# Mutating a minibinder against a DUF995 domain-containing protein

The target is a DUF995 domain-containing protein from Jannaschia pohangensis.

Target sequence: MFFPMRGLAAILMGLLASGGAVWAQERPITPEVLLGRIEGRTMAFVDRRTGAVVGYERFLSRSQSQWRDENGKCVRGDVYVEGPTLCFRYEDEPSVAHCWLPFKEGPDVGYRSTLTGEVQLMRDAEPADAECEIVPLS

Starting binder: QKPKDFDFFSSNKDKALRKLYKEYQKKKKEPDEEYKKKKGEYNNEDLYYELYEKYVKVYKEYRKDLNKLLQ

Predicted complex (target, then binder):
Amino acid sequence: MFFPMRGLAAILMGLLASGGAVWAQERPITPEVLLGRIEGRTMAFVDRRTGAVVGYERFLSRSQSQWRDENGKCVRGDVYVEGPTLCFRYEDEPSVAHCWLPFKEGPDVGYRSTLTGEVQLMRDAEPADAECEIVPLS
Amino acid sequence: QKPKDFDFFSSNKDKALRKLYKEYQKKKKEPDEEYKKKKGEYNNEDLYYELYEKYVKVYKEYRKDLNKLLQ
Repeated sequence: MFFPMRGLAAILMGLLASGGAVWAQERPITPEVLLGRIEGRTMAFVDRRTGAVVGYERFLSRSQSQWRDENGKCVRGDVYVEGPTLCFRYEDEPSVAHCWLPFKEGPDVGYRSTLTGEVQLMRDAEPADAECEIVPLS
Repeated sequence: QKPKDFDFFSSNKDKALRKLYKEYQKKKKEPDEEYKKKKGEYNNEDLYYELYEKYVKVYKEYRKDLNKLLQ
């Protein structure tokens, strides 16, 4: 019996080998529901690969936020939903939209950039964590 | 929420990256339009996740091509 049909069994074995990873994988979150839950809060965003903080977002309303980078520089932005993505457009580069696919992975809420593929995980933060560096005028 | 590597469209590979991103935008248009049409009707989790999986499938192909380009 010749087994081109072993491809089917190998596919199933391959799926079983990754099957545990599949059902434990990223479960999508409706961006509108997510935005309603985080509105008014301050959240940290960390690189999933390294664990390093990329920055902090203050969700000032459903449509406005403030981003603080790892150096303490802040910028205001617009927040909006576009299809299954949560999008941010900031005043320092208003021609670029940063759109993210939000998901749940175990206890974590994560975001995959549609521009770069980078994954960030969201953490609770205190308002003090998102305070901006004061830059003196000289 | 900014990505760490915001310089993505630098002049070095700008044309190739812009072309690849435009192809992705074109391919995601179908699930985008289906989502808009059915958004208020998503009482069925299975239907929502099916549409989301179509989106992610398009995105995963784009990521594969992007990784090749950045090598």

Nothing here was measured: all structures and effects on binding are computational predictions.

## Y21Q

Binder Y21, in helix 2, rests against target L115. Can glutamine take its place?

The variant scores below the starting design, which remains the parent. No reliable pose emerges, so the cause is unclear.

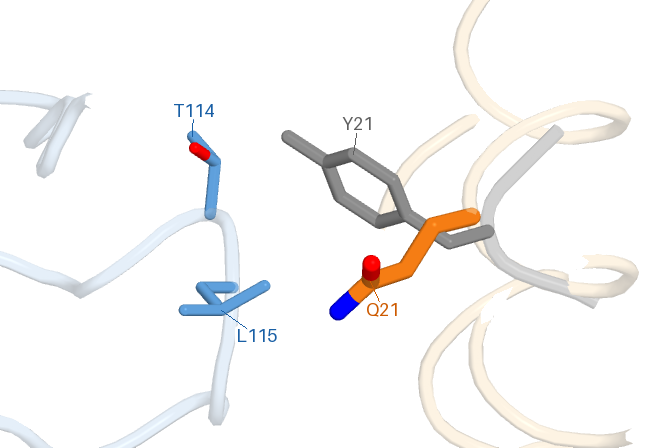
Y21Q laid onto the parent's pose near target T114 and L115, with the old side chain gray, the new one orange and target residues blue. In every panel, a dashed line is a polar contact in that particular model; only those that persist from model to model count as bonds in the text.

## Q1M + K2R + Y48F + R63N

Binder Q1 nestles among target F45, W67, F88, W100 and Y111, while K2 forms a salt bridge with target D92. In helix 3, Y48 touches target P28 and T30, and R63 hydrogen-bonds to the target's T116 backbone. What happens when all four change?

The combination is computed to be favorable and becomes the parent. M1 occupies the aromatic pocket, keeping backbone hydrogen bonds to target E57, Y90 and W100, and R2 preserves the salt bridge. F48 additionally reaches target I29, P31 and P84, while N63 trades its hydrogen bond for contact with target W23. Better nonpolar packing is plausible, but no mutation is isolated.

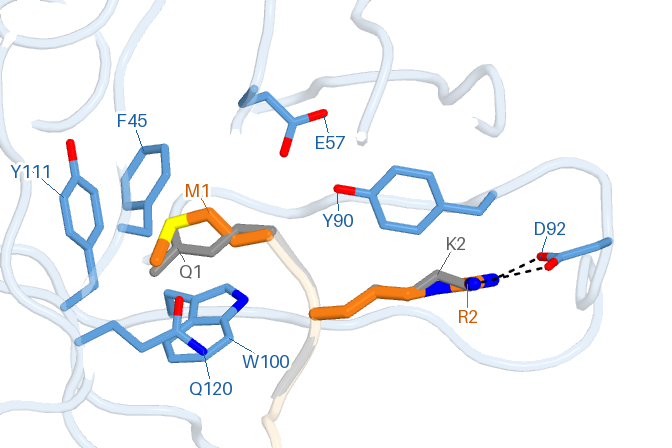
Q1M + K2R with target F45, E57, Y90, D92, W100, Y111 and Q120.

## P3E + S11Y

Binder P3 lies against target H98, W100 and T116; S11 has no steady partner. Do larger side chains help?

The variant scores level with the parent, which stays. E3 hydrogen-bonds to target H98 and S113, and Y11 meets target L115, but binder F8 loses L115 and T116. Gains and losses may cancel.

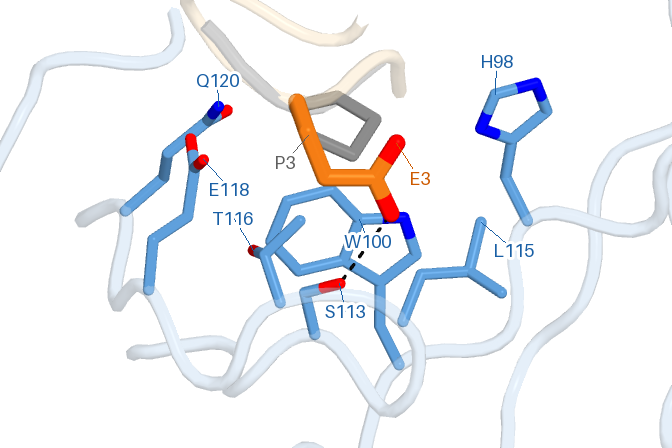
P3E with target H98, W100, S113, L115, T116 and E118.

## P3H

What about histidine alone, where binder P3 meets target H98, W100 and T116?

This scores below the parent and is dropped. H3 makes nearly the same contacts as glutamate, hydrogen bonds included, so contacts do not explain the loss.

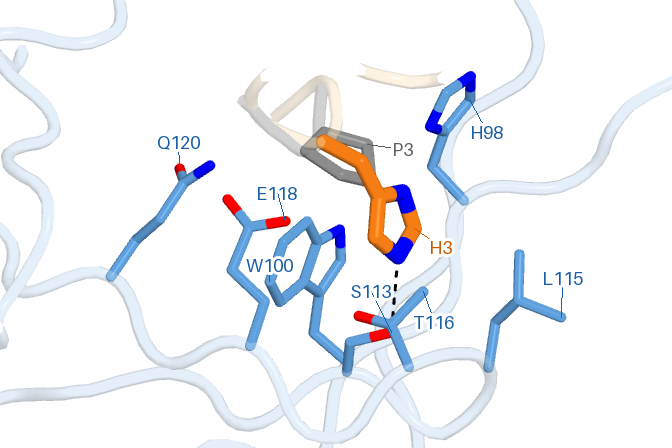
P3H with target H98, W100, S113 and their neighbors.

## F6W + K28R + Y52K

Binder F6 touches target E93 and H98, K28 pairs with target E82, and Y52 covers target P28 and P84. How does replacing them fare?

It is computed to be strongly unfavorable, and the parent stands. No dependable pose is found. Lysine may suit the proline surface poorly, though either other mutation could contribute.

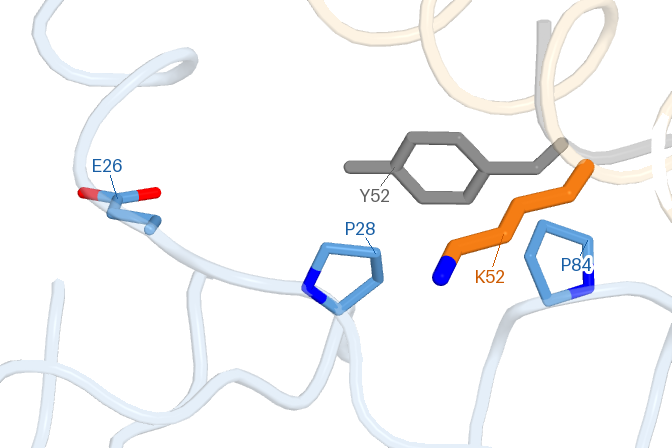
Y52K laid onto the parent's pose near target E26, P28 and P84.

## M1V + Y52L + Y62R

Binder M1 fills the aromatic pocket, Y52 sits on target P28 and P84, and Y62 hydrogen-bonds to the target's L115 backbone. Can these positions take other shapes?

The variant scores far below the parent and is discarded. Its placement is uncertain. Short, branched valine might underfill the pocket, but this is also another setback involving loss of the Y52 ring.

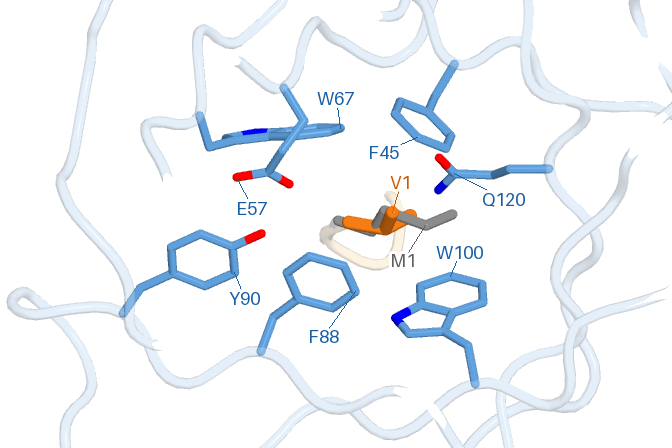
M1V with target F45, W67, F88, Y90 and W100.

## R2E

Binder R2 lies along target W67 and Y90 and pairs with D92. Does its charge matter?

Reversal is computed to be unfavorable, so arginine stays. E2 retains the packing and the backbone hydrogen bond to target Q120, but puts negative charge beside target D92. Trading attraction for repulsion is the likely cost.

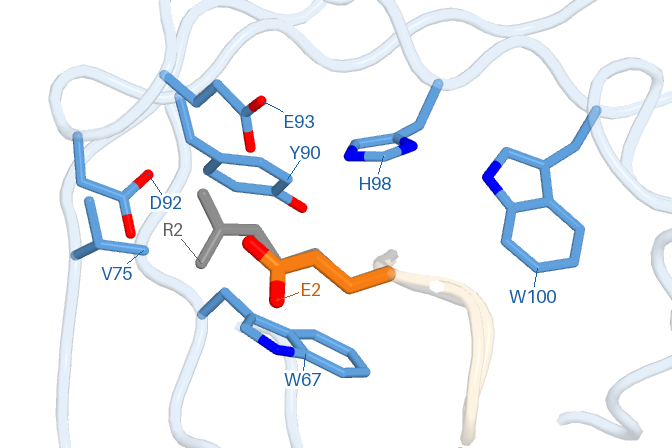
R2E with target W67, Y90, D92 and E93.

## P3E + D32N + K36E + Y59T

Binder P3 touches target H98, W100 and T116, D32 sits near the like-charged target E82, and K36 has no steady contact. Binder Y59 packs against target W23, L101 and T114 and bonds to the S113 backbone. What does this set do?

It scores above the parent and replaces it. E3 again bonds to target H98 and S113, N32 removes a charge clash, E36 remains free, and T59 keeps only target T114. The pose shifts, bringing binder L51 onto target G83 and P84. Relieved repulsion or the new seating may help; P3E cannot be credited alone.

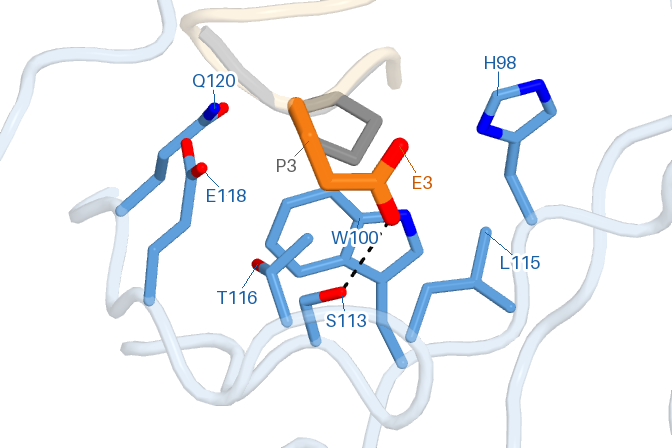
P3E with target H98, W100, S113, T116 and E118.

## F8I + Y21E + E45K

Binder F8 touches target T116, Y21 touches target L115 and bonds to the A97 backbone, and E45 has no steady partner. Is the parent sensitive to these swaps?

The computed effect is neutral, and they are not kept. I8 finds target V96, while E21 and K45 make no lasting contact. Binder Y52 gains target P102, perhaps compensating. Despite the Y21Q result, Y21 appears dispensable in this setting.

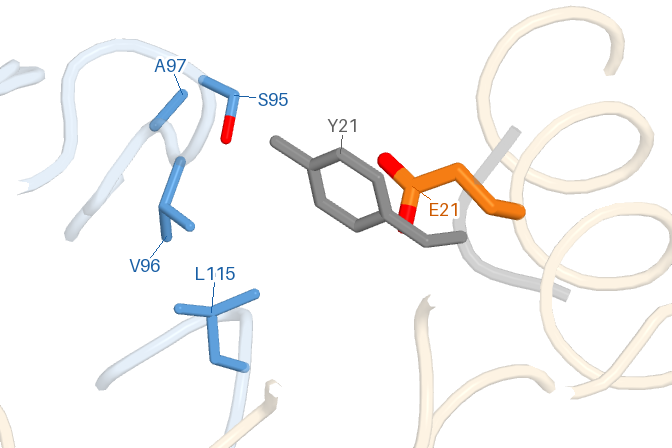
Y21E with target S95, V96, A97 and L115.

## M1K + E3W + Y21L + N67D

Binder M1 occupies the pocket, E3 bonds to target H98 and S113, Y21 contacts target A97 and L115, and N67 is free. What follows from mutating them together?

The result is computed to be strongly unfavorable, leaving the parent in place. K1 enters the pocket but loses the backbone bond to target W100, and W3 loses the bond to target H98. Neither L21 nor D67 holds a contact. Burying lysine's charge among aromatic rings is one plausible penalty.

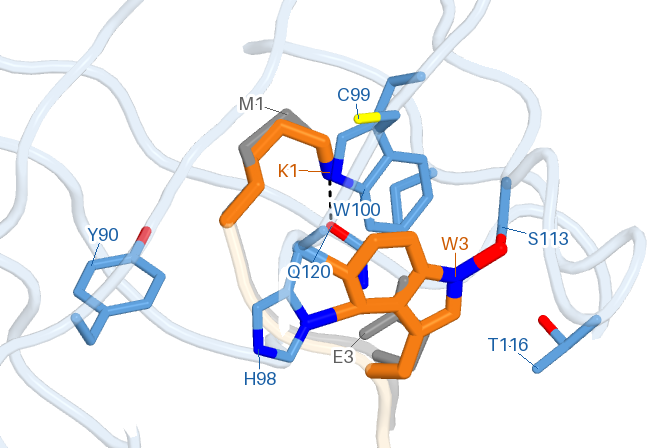
M1K + E3W with target Y90, H98, W100, S113 and Q120.

## R2V + Y21F + Q25L + N63E

Binder R2 pairs with target D92, and Y21 contacts target A97 and L115. Binder Q25 grazes target E82, as N63 does the target's T114–G117 stretch. How do these replacements compare?

They score far below the parent and are set aside. V2 still packs but forms no salt bridge, F21 keeps only target L115, L25 is free, and E63 remains marginal. Binder K28 also loses target E82. The missing positive charge at position 2 fits the R2E result, without proving the cause.

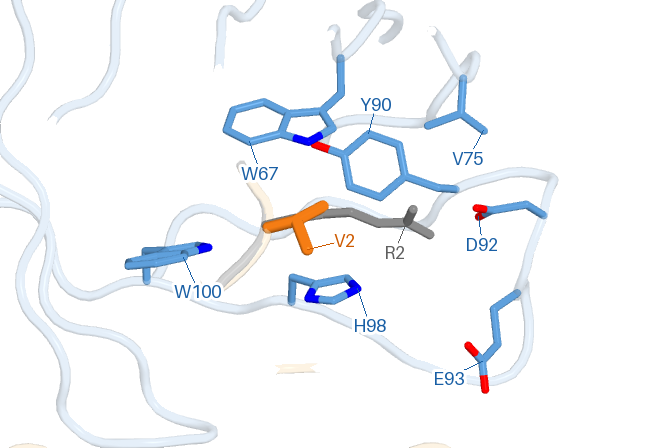
R2V with target W67, Y90, D92 and H98.

## F8Q + N12D

In helix 1, binder F8 touches target T116, while N12 has no steady partner. Will polar replacements serve?

The pair scores below the parent and is dropped. Neither new residue holds a contact. Since the variant with isoleucine held level, position 8 may prefer a nonpolar side chain.

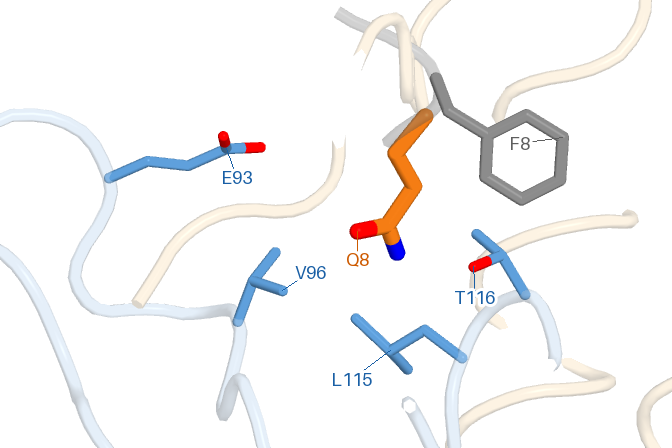
F8Q with target E93, V96, L115 and T116.

## F9Y + K28S

Binder F9 leans on target V96, and K28 pairs with target E82. What comes of adding a hydroxyl to one and shortening the other?

The change is computed to be unfavorable and is not retained. Both contacts disappear, but the trial cannot tell whether either loss is responsible.

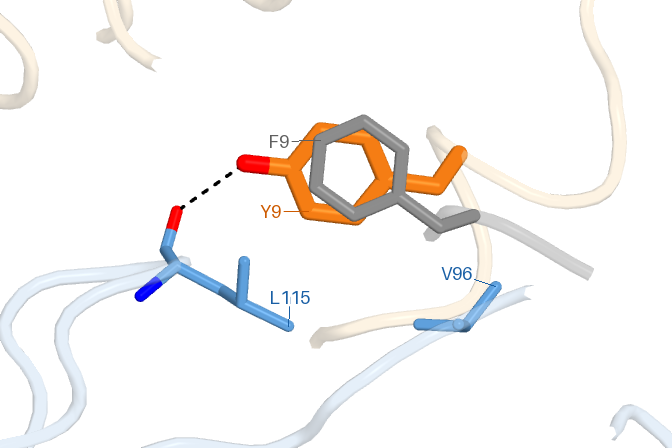
F9Y with target V96 and L115.

## P31H + Y42E + V56L

Binder P31 and Y42 have no steady target contacts, and V56 only brushes target L101. Can such peripheral positions matter?

The variant scores above the parent and takes over. H31 and E42 remain free, but the longer L56 packs against target L101. Binder Y24 and Y52 gain hydrogen bonds to the target backbone at T114 and P102. Closer packing may explain the gain, which comes despite losing the bridge from binder K28 to target E82.

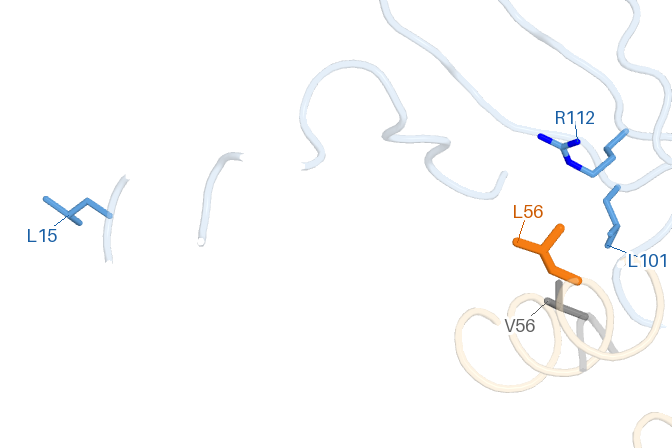
V56L with target L15, L101 and R112.

## N12L + D65K

Neither binder N12 nor D65 steadily touches the target. Does changing them register?

The pair is computed to be favorable and is carried forward. L12 and K65 make no steady contacts either. Both favor helices more than their predecessors, so an effect on the binder's fold is conceivable.

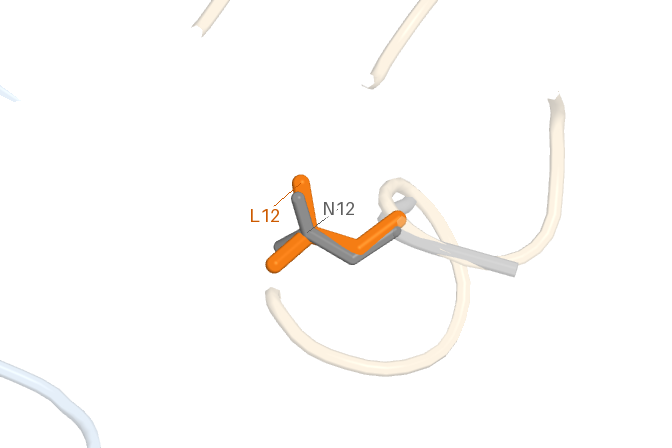
N12L, with no target residue close enough to draw.

## K4N + F8S + F9R

Binder K4 now pairs with target D47 and touches V54. Binder F8 covers target V96 and L115, and F9 meets target E93 and V96. How do these polar substitutions fare?

They score below the parent, which is retained. N4 keeps only its backbone bond to target E118, while S8 and R9 disengage. The lost salt bridge and lost packing could both contribute.

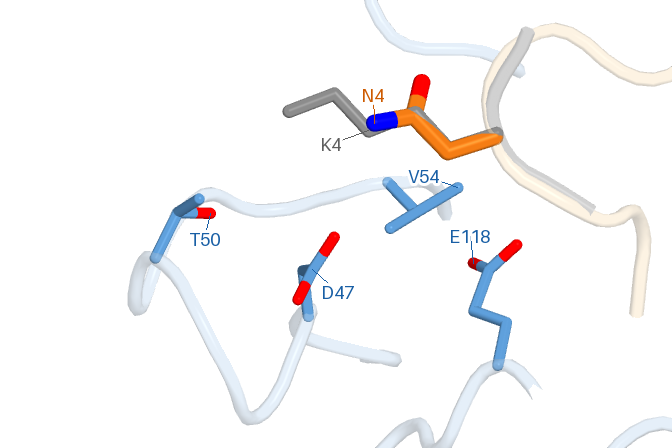
K4N with target D47, T50, V54 and E118.

## F9D

What if only binder F9, against target E93 and V96, becomes aspartate?

The variant scores about even, and F9 stays. D9 gains a hydrogen bond to target S95, perhaps offsetting repulsion from target E93. A ring here seems optional, which casts doubt on position 9 as the cause of earlier losses.

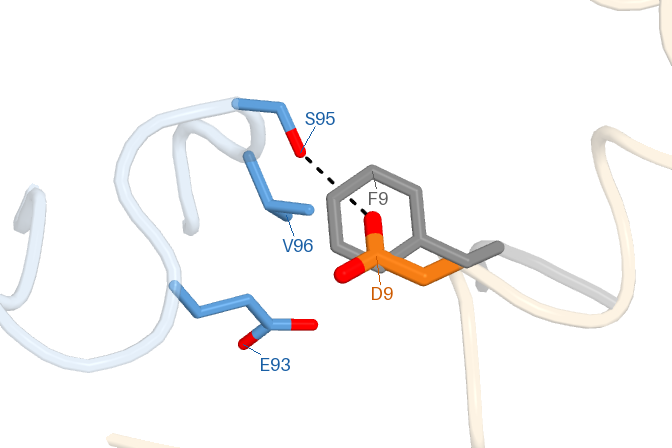
F9D with target E93, S95 and V96.

## L17A

Binder L17, in helix 2, has no steady target contact. What does trimming it do?

Alanine scores above the parent and is kept. A17 also lacks a partner, so contacts offer no explanation.

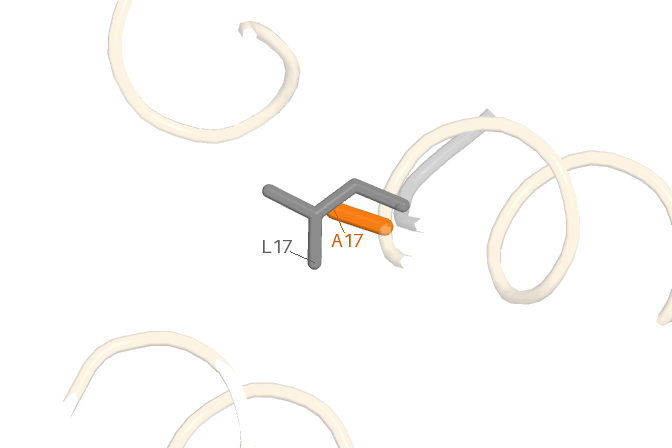
L17A, with no target residue near enough to show.

## The resulting design

The L17A variant is the best overall, scoring far above the start with a confidently predicted interface.

Final binder: MREKDFDFFSSLKDKAARKLYKEYQKKKKEHNEEYEKKKGEENNEDLFYELYEKYLKVTKEYNKKLNKLLQ

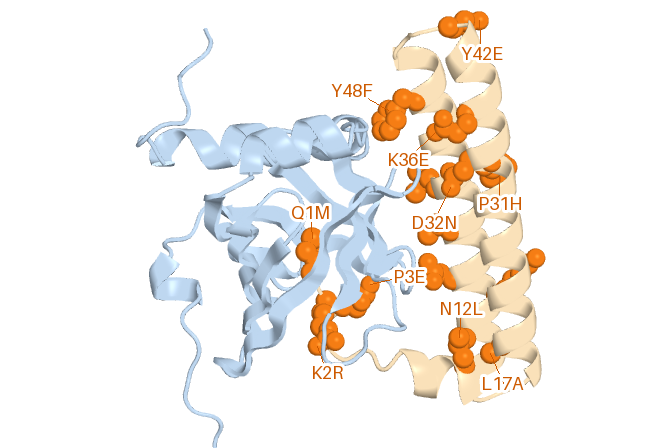
The final complex, with the target pale blue, the binder pale orange and side chains that differ from the start as orange spheres.

## What this target wants from a binder

The predictions favor an N-terminal segment that hydrogen-bonds through its backbone to target E57, Y90, W100, E118 and Q120. Binder position 1 suits a flexible, uncharged side chain such as methionine in the aromatic pocket. Position 2 favors positive charge beside target D92 and E93, the clearest isolated lesson. Glutamate at position 3 fits target H98 and S113, though its own benefit is unproven, and a nonpolar residue at position 8 covers target V96 and L115.

Helix 3 supplies the other main surface. The favored designs lay F48, Y49, L51, Y52, Y55 and L56 across the largely nonpolar target patch around P28, P84, L101 and P102, while binder Y24 and T59 meet target T114.

The predictions argue against glutamate at binder position 2 and histidine at position 3. More tentatively, since these came in combinations, they disfavor valine or lysine at position 1, small or polar residues at position 8, and removing the ring at position 52.